Side-chain preferences of a minibinder against a bacterial L,D-TPase domain

A tryptophan set among surface loops marks this site on a bacterial L,D-TPase catalytic domain-containing protein.

Target sequence: MPARAQAVAAEVGDSGAEVARVRVEKAARRVILLDAEGRPLRVFTDIQLGPAPTGPKHFEGDGRTPEGHYTIDHGNPASAYHLSLHISYPDAADRAYAAAAGRAPGGQIFLHGQPNGFGPLRAPGDWTEGCIALKNSEIEEIWQRVGDGTPIDIVP

Starting binder sequence: SEEEYKAFYAFVKEFYKNTKAEIKELKKQYKASGGTGALGALLKQKIDNAEIFKKTSKIMMRQLTKMIAAARAQ

Predicted structure:
Amino acid sequence: MPARAQAVAAEVGDSGAEVARVRVEKAARRVILLDAEGRPLRVFTDIQLGPAPTGPKHFEGDGRTPEGHYTIDHGNPASAYHLSLHISYPDAADRAYAAAAGRAPGGQIFLHGQPNGFGPLRAPGDWTEGCIALKNSEIEEIWQRVGDGTPIDIVP
Amino acid sequence: SEEEYKAFYAFVKEFYKNTKAEIKELKKQYKASGGTGALGALLKQKIDNAEIFKKTSKIMMRQLTKMIAAARAQ
Repeated sequence: MPARAQAVAAEVGDSGAEVARVRVEKAARRVILLDAEGRPLRVFTDIQLGPAPTGPKHFEGDGRTPEGHYTIDHGNPASAYHLSLHISYPDAADRAYAAAAGRAPGGQIFLHGQPNGFGPLRAPGDWTEGCIALKNSEIEEIWQRVGDGTPIDIVP
Repeated sequence: SEEEYKAFYAFVKEFYKNTKAEIKELKKQYKASGGTGALGALLKQKIDNAEIFKKTSKIMMRQLTKMIAAARAQ
């Protein structure tokens, strides 16, 4: 059950189905809300990634979006990008990988909307430094349906 | 298209310039406030957000430059 509330008109149909996990498909540019059986409940397309969209994030500043199994663990309703949901990168393996190279793994990876102040405009391309950007209406829907603790899988 | 990317580049460049001017003004107000109390906290939040927009704008301009170059090679 989603832990967040937002004053937005509820969408009819599968809006009552419980989201058990989220999948991000980087090459396909999709965010998919899944039920407990792994069936798609909702698909968002044309998502935007970091400037180096291929390959997993390893280091702070590498412009890559993480790949792996993470958790959506908290939200920021006062985001510079409309709404933000935090993804638990770096995990222990990510931290160990970066430490072995003598570097920081980075962090502050979110699902989020578009920059505040852009109005209806949406920049083309990958600009997020590794976050995953959606349309404002799309992150609003995810915000309402996806609670803290929801698993998120980010794949190539 | 190349034309659409150039138009968006011009928009982001203007947004970047306006954001830089806003940061400068907000920092003057922050200094004048002493950086304390409710006003100081609000100004700090506005500065932090504007710094994010400035950084994002720079990334967008870089990406648009690459997209323009790719479109020209078509």

That tryptophan is the target's W127. Binder helix 2 lies across it and also reaches target Y81, D126 and E129, while aromatic residues on binder helix 1 cover the target loop from G117 to P124. All structures and changes in binding described here are computed, with nothing measured experimentally. Each step makes one mutation in the baseline, the best binder so far.

1. I59→Y ranks far lower than the starting design. The isoleucine rests against target W127 and E129, whereas the tyrosine variant cannot be placed reliably on the target. The ring may be too large for the space, though there are no new contacts to confirm this. I59 stays.

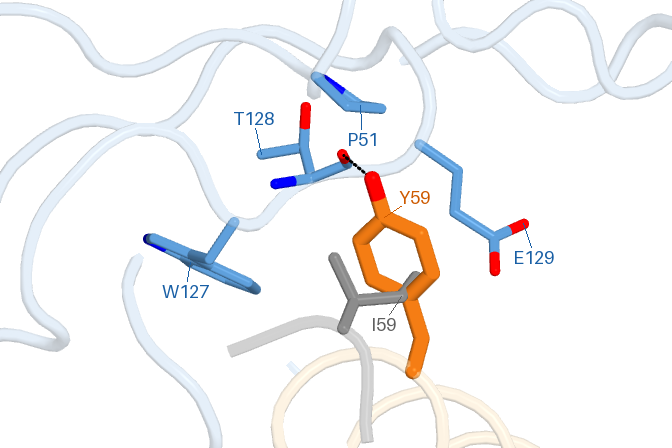
I59→Y beside target P51, W127, T128 and E129, with the old side chain in gray, the new one in orange and target residues in blue. Dashes in these pictures mark polar contacts in a single prediction; the description keeps to bonds found in a majority of the models.

2. Q63→R brings a large predicted loss. The glutamine touches target P51 and hydrogen-bonds to the backbone of target D126. Arginine yields no dependable model of the complex, perhaps because a longer, charged side chain cannot reproduce that bond. Q63 is kept.

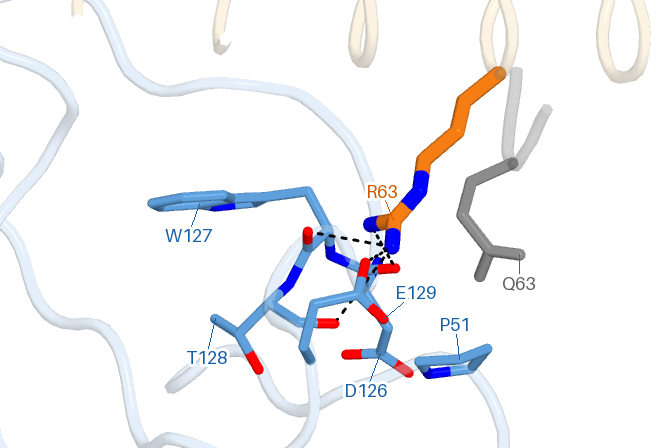
Q63→R with target P51 and D126 through E129.

3. With I52→S, predicted affinity is much higher, and this variant becomes the baseline. Isoleucine only leans on target A80 and Y81, while serine touches Y81 and forms both backbone and side-chain hydrogen bonds with it. Binder F53 and T56 now also meet Y81, and binder I59 reaches target P51, although binder M67 leaves target G125. The small polar residue probably lets the helix settle closer.

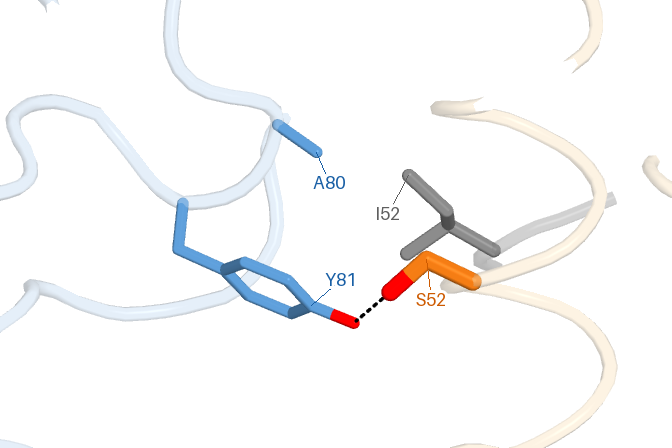
I52→S with target A80 and Y81.

4. N49→R ranks far below the new baseline and is dropped. Both side chains contact target A80, but with arginine, binder S52 loses its packing against target Y81. The mutation seems to disturb the fit one helical turn away.

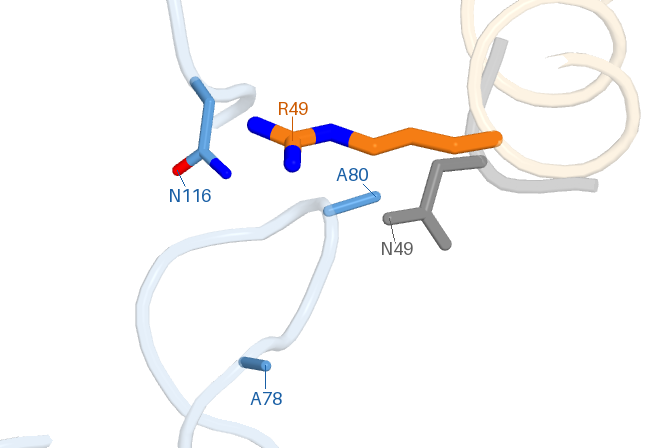
N49→R with target A78, A80 and N116.

5. K55→R gives a predicted gain and is carried forward. In the baseline, lysine lies against target E129 without the salt bridge it has in the starting design. Arginine makes both the contact and the bridge, plausibly because its broad guanidinium group reaches the carboxylate more easily.

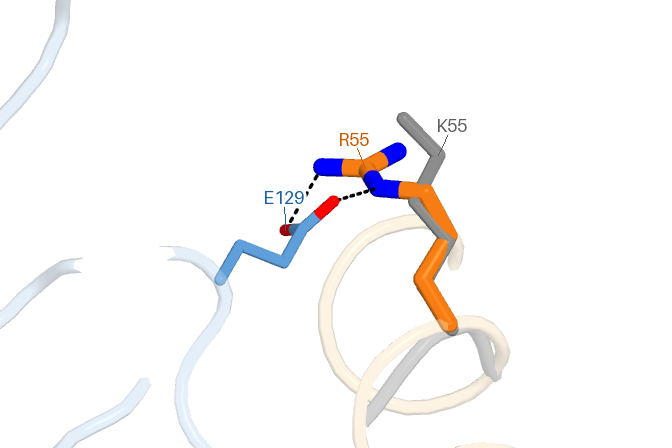
K55→R with target E129.

6. For M60→L, predicted affinity is much lower, so methionine remains. It nestles among target P115, F118, A123 and W127. Leucine misses P115, and binder Y5 also comes away from target P124. This hydrophobic pocket appears to need the reach of a slender, flexible chain.

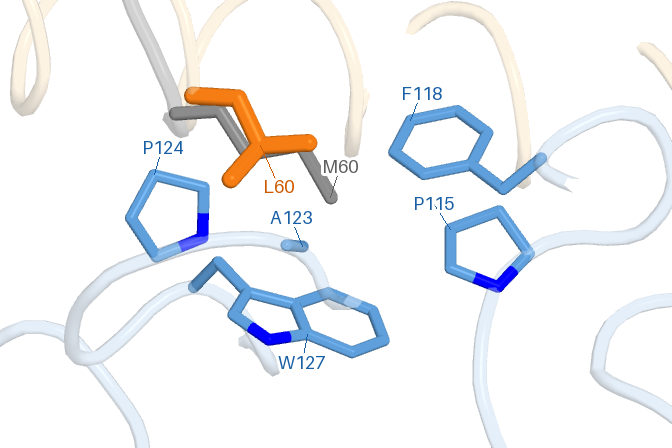
M60→L with target P115, F118, A123, P124 and W127.

7. S52→M produces a large predicted loss and is set aside. Methionine still touches target Y81 but lacks serine's hydrogen bonds to it. As with the original isoleucine, nonpolar bulk looks like a poor substitute for a close polar contact.

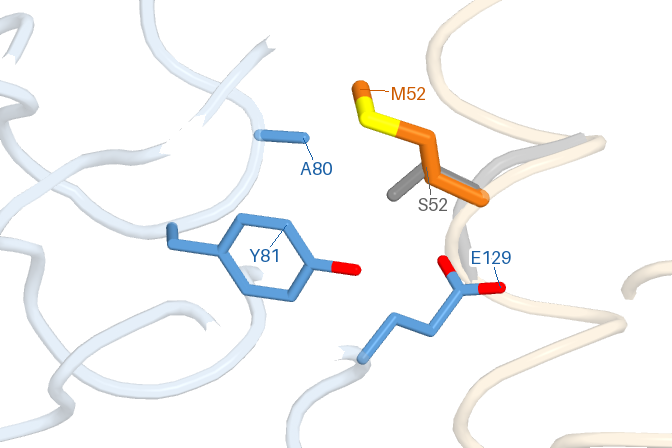
S52→M with target A80, Y81 and E129.

8. T56→S ranks far lower, leaving the baseline unchanged. Serine preserves the hydrogen bond to target Y81 and the contact with target W127, but no longer packs against Y81. This suggests that threonine's methyl group supplies an important part of the fit.

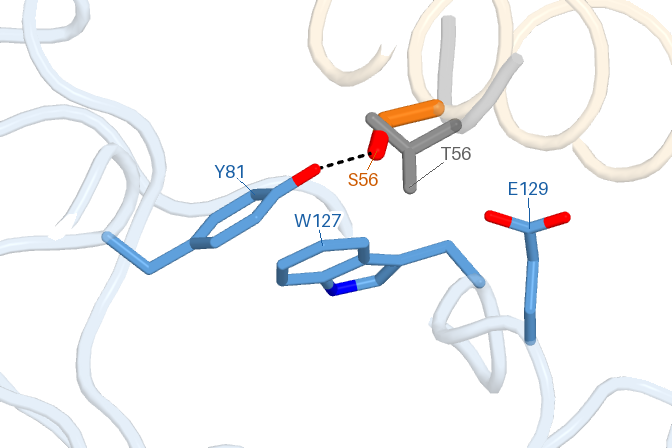
T56→S with target Y81, W127 and E129.

9. After R55→H, predicted affinity is much lower. Histidine touches target E129 and hydrogen-bonds to it, but the salt bridge is gone. A shorter, mostly neutral side chain is probably a weaker partner for this carboxylate. R55 stays.

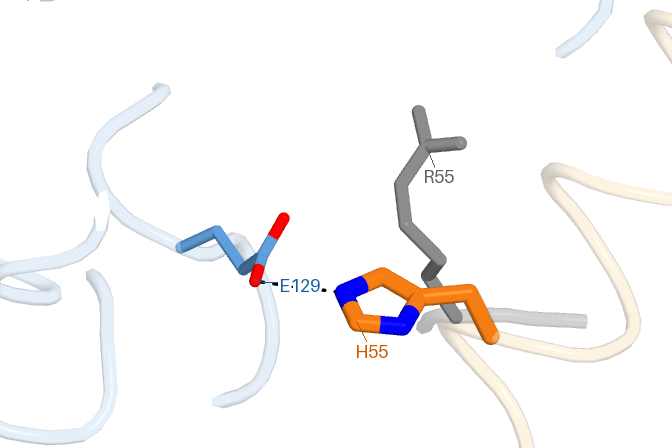
R55→H with target E129.

10. F8→E results in a large predicted loss and is discarded. Phenylalanine spans target F118, L121, R122, A123 and P124, whereas glutamate only grazes P124. Binder Y5 and M67 both lose P124, and binder M60 trades target P115 for it. Putting a charge on this largely nonpolar patch appears to unsettle both helices.

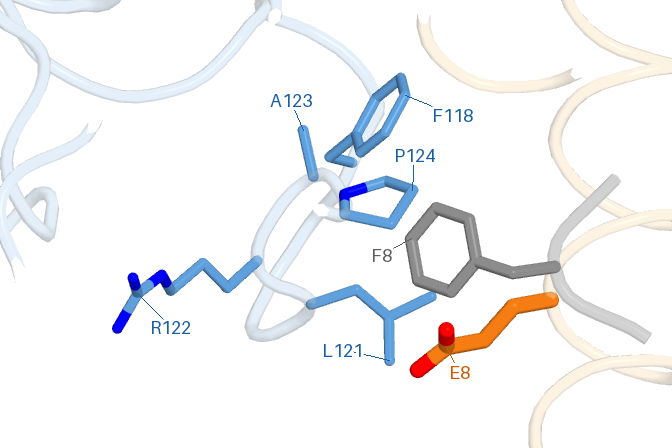
F8→E with target F118 and L121 through P124.

11. T56→V ranks about level with the baseline, which keeps its threonine. Valine gives up the hydrogen bond to target Y81 but still packs against both Y81 and W127. Taken with the serine in step 8, this implies that the branched shape matters more than the hydroxyl.

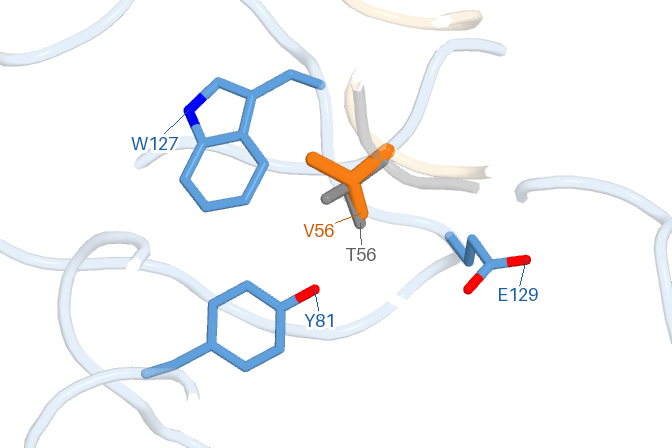
T56→V with target Y81, W127 and E129.

12. N49→V ranks lower, and asparagine is retained. Valine maintains contact with target A80, yet binder S52 again loses its packing on target Y81. Two very different replacements share this effect, so asparagine may help to seat this part of the helix.

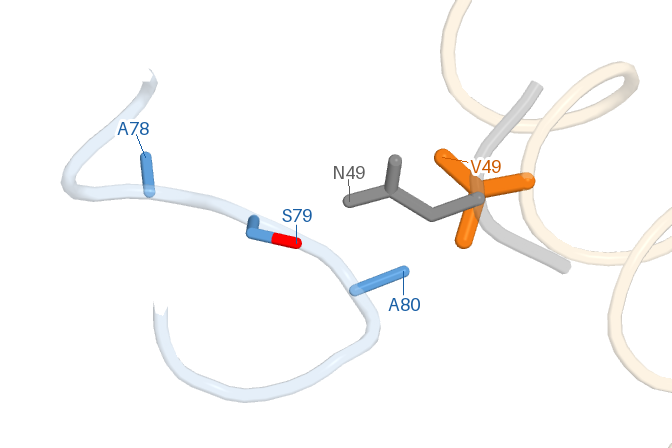
N49→V with target A78, S79 and A80.

13. M67→G carries a predicted loss and is not kept. Methionine lies against target P124, while glycine makes no lasting contact, and binder Y5 slips off P124 too. The missing nonpolar cover is a likely cause, and glycine's tendency to loosen helices may add to it.

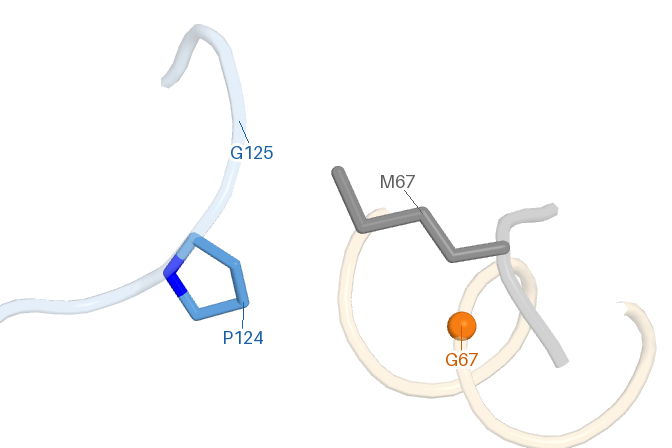
M67→G with target P124 and G125.

14. M60→W ranks far below the baseline. Methionine fits among target P115, F118, A123 and W127, but the tryptophan variant has no trustworthy bound arrangement. Its rigid ring presumably overfills a pocket that leucine fails to span. M60 remains.

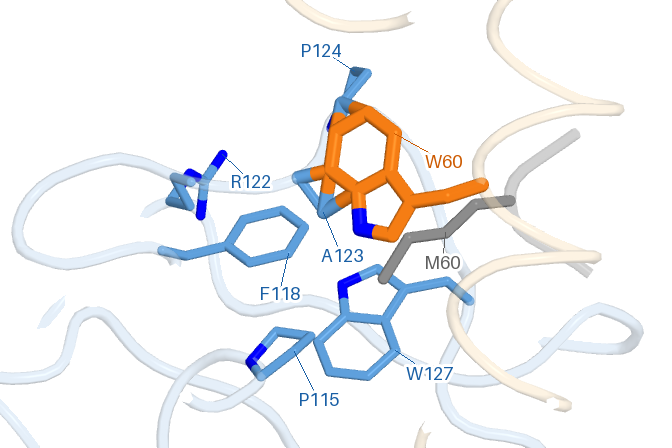
M60→W with target P115, F118, R122, A123, P124 and W127.

15. With Q63→K, predicted affinity is much lower, so glutamine stays. Lysine touches target D126 without the backbone hydrogen bond and misses target P51. Binder F8, I59 and M67 also lose target L121, P51 and P124, respectively. Together with step 2, this points to a preference for the neutral amide over a long cation.

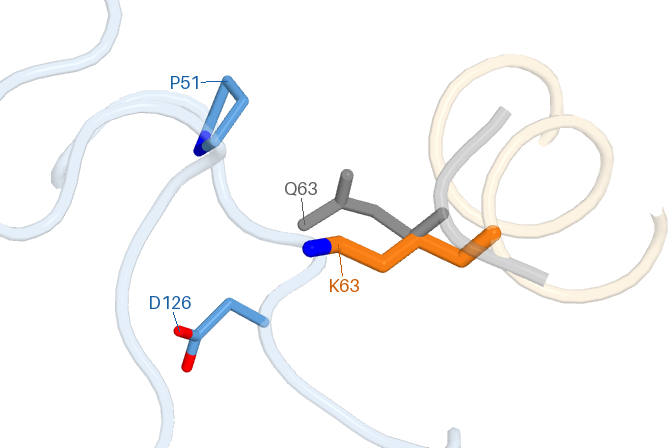
Q63→K with target P51 and D126.

16. F53→L ranks higher and becomes the baseline. Leucine keeps phenylalanine's contacts with target A80, Y81 and P115 and drops the one with N116. A smaller side chain may sit more comfortably here, but the contacts alone do not explain the predicted gain.

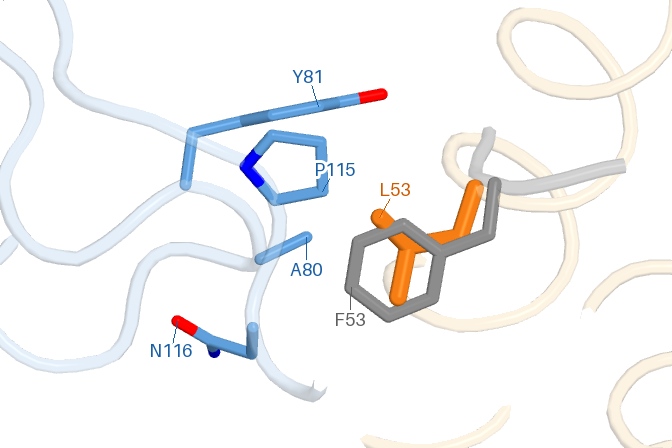
F53→L with target A80, Y81, P115 and N116.

The best design of the series combines I52→S, F53→L and K55→R. It ranks far higher than the start, and its interface is predicted with confidence.

Final binder sequence: SEEEYKAFYAFVKEFYKNTKAEIKELKKQYKASGGTGALGALLKQKIDNAESLKRTSKIMMRQLTKMIAAARAQ

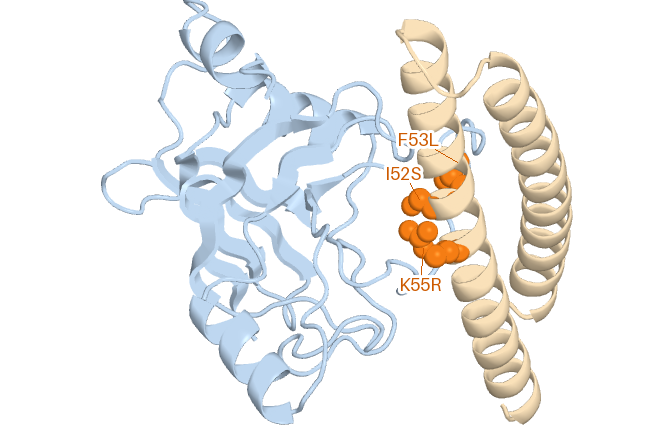
The whole final complex, with the target in pale blue, the binder in pale orange and the side chains that differ from the start as orange spheres.

The predictions favor a closely fitted nonpolar center with a few specific polar contacts around it. On binder helix 1, the aromatic F8 covers the target loop from F118 to P124, accompanied by Y5, F11 and F15, which are untested here. On helix 2, the flexible M60 fills the pocket between target P115 and W127, I59 rests on W127, and M67 covers P124. Near target Y81, the preferred binder residues are a small hydrogen-bonding serine at 52, leucine over phenylalanine at 53, and a branched threonine or valine at 56. The neutral amides of binder N49 and Q63 bond to the target backbone at A78 and D126 in the final model, and binder R55 pairs with target E129.

The same predictions argue against nonpolar bulk at binder position 52, large rings at 59 or 60, and a negative charge at 8. They also disfavor arginine or valine at 49, long cations at 63, and trimming the side chain at 55, 56, 60 or 67 until it loses its salt bridge or packing.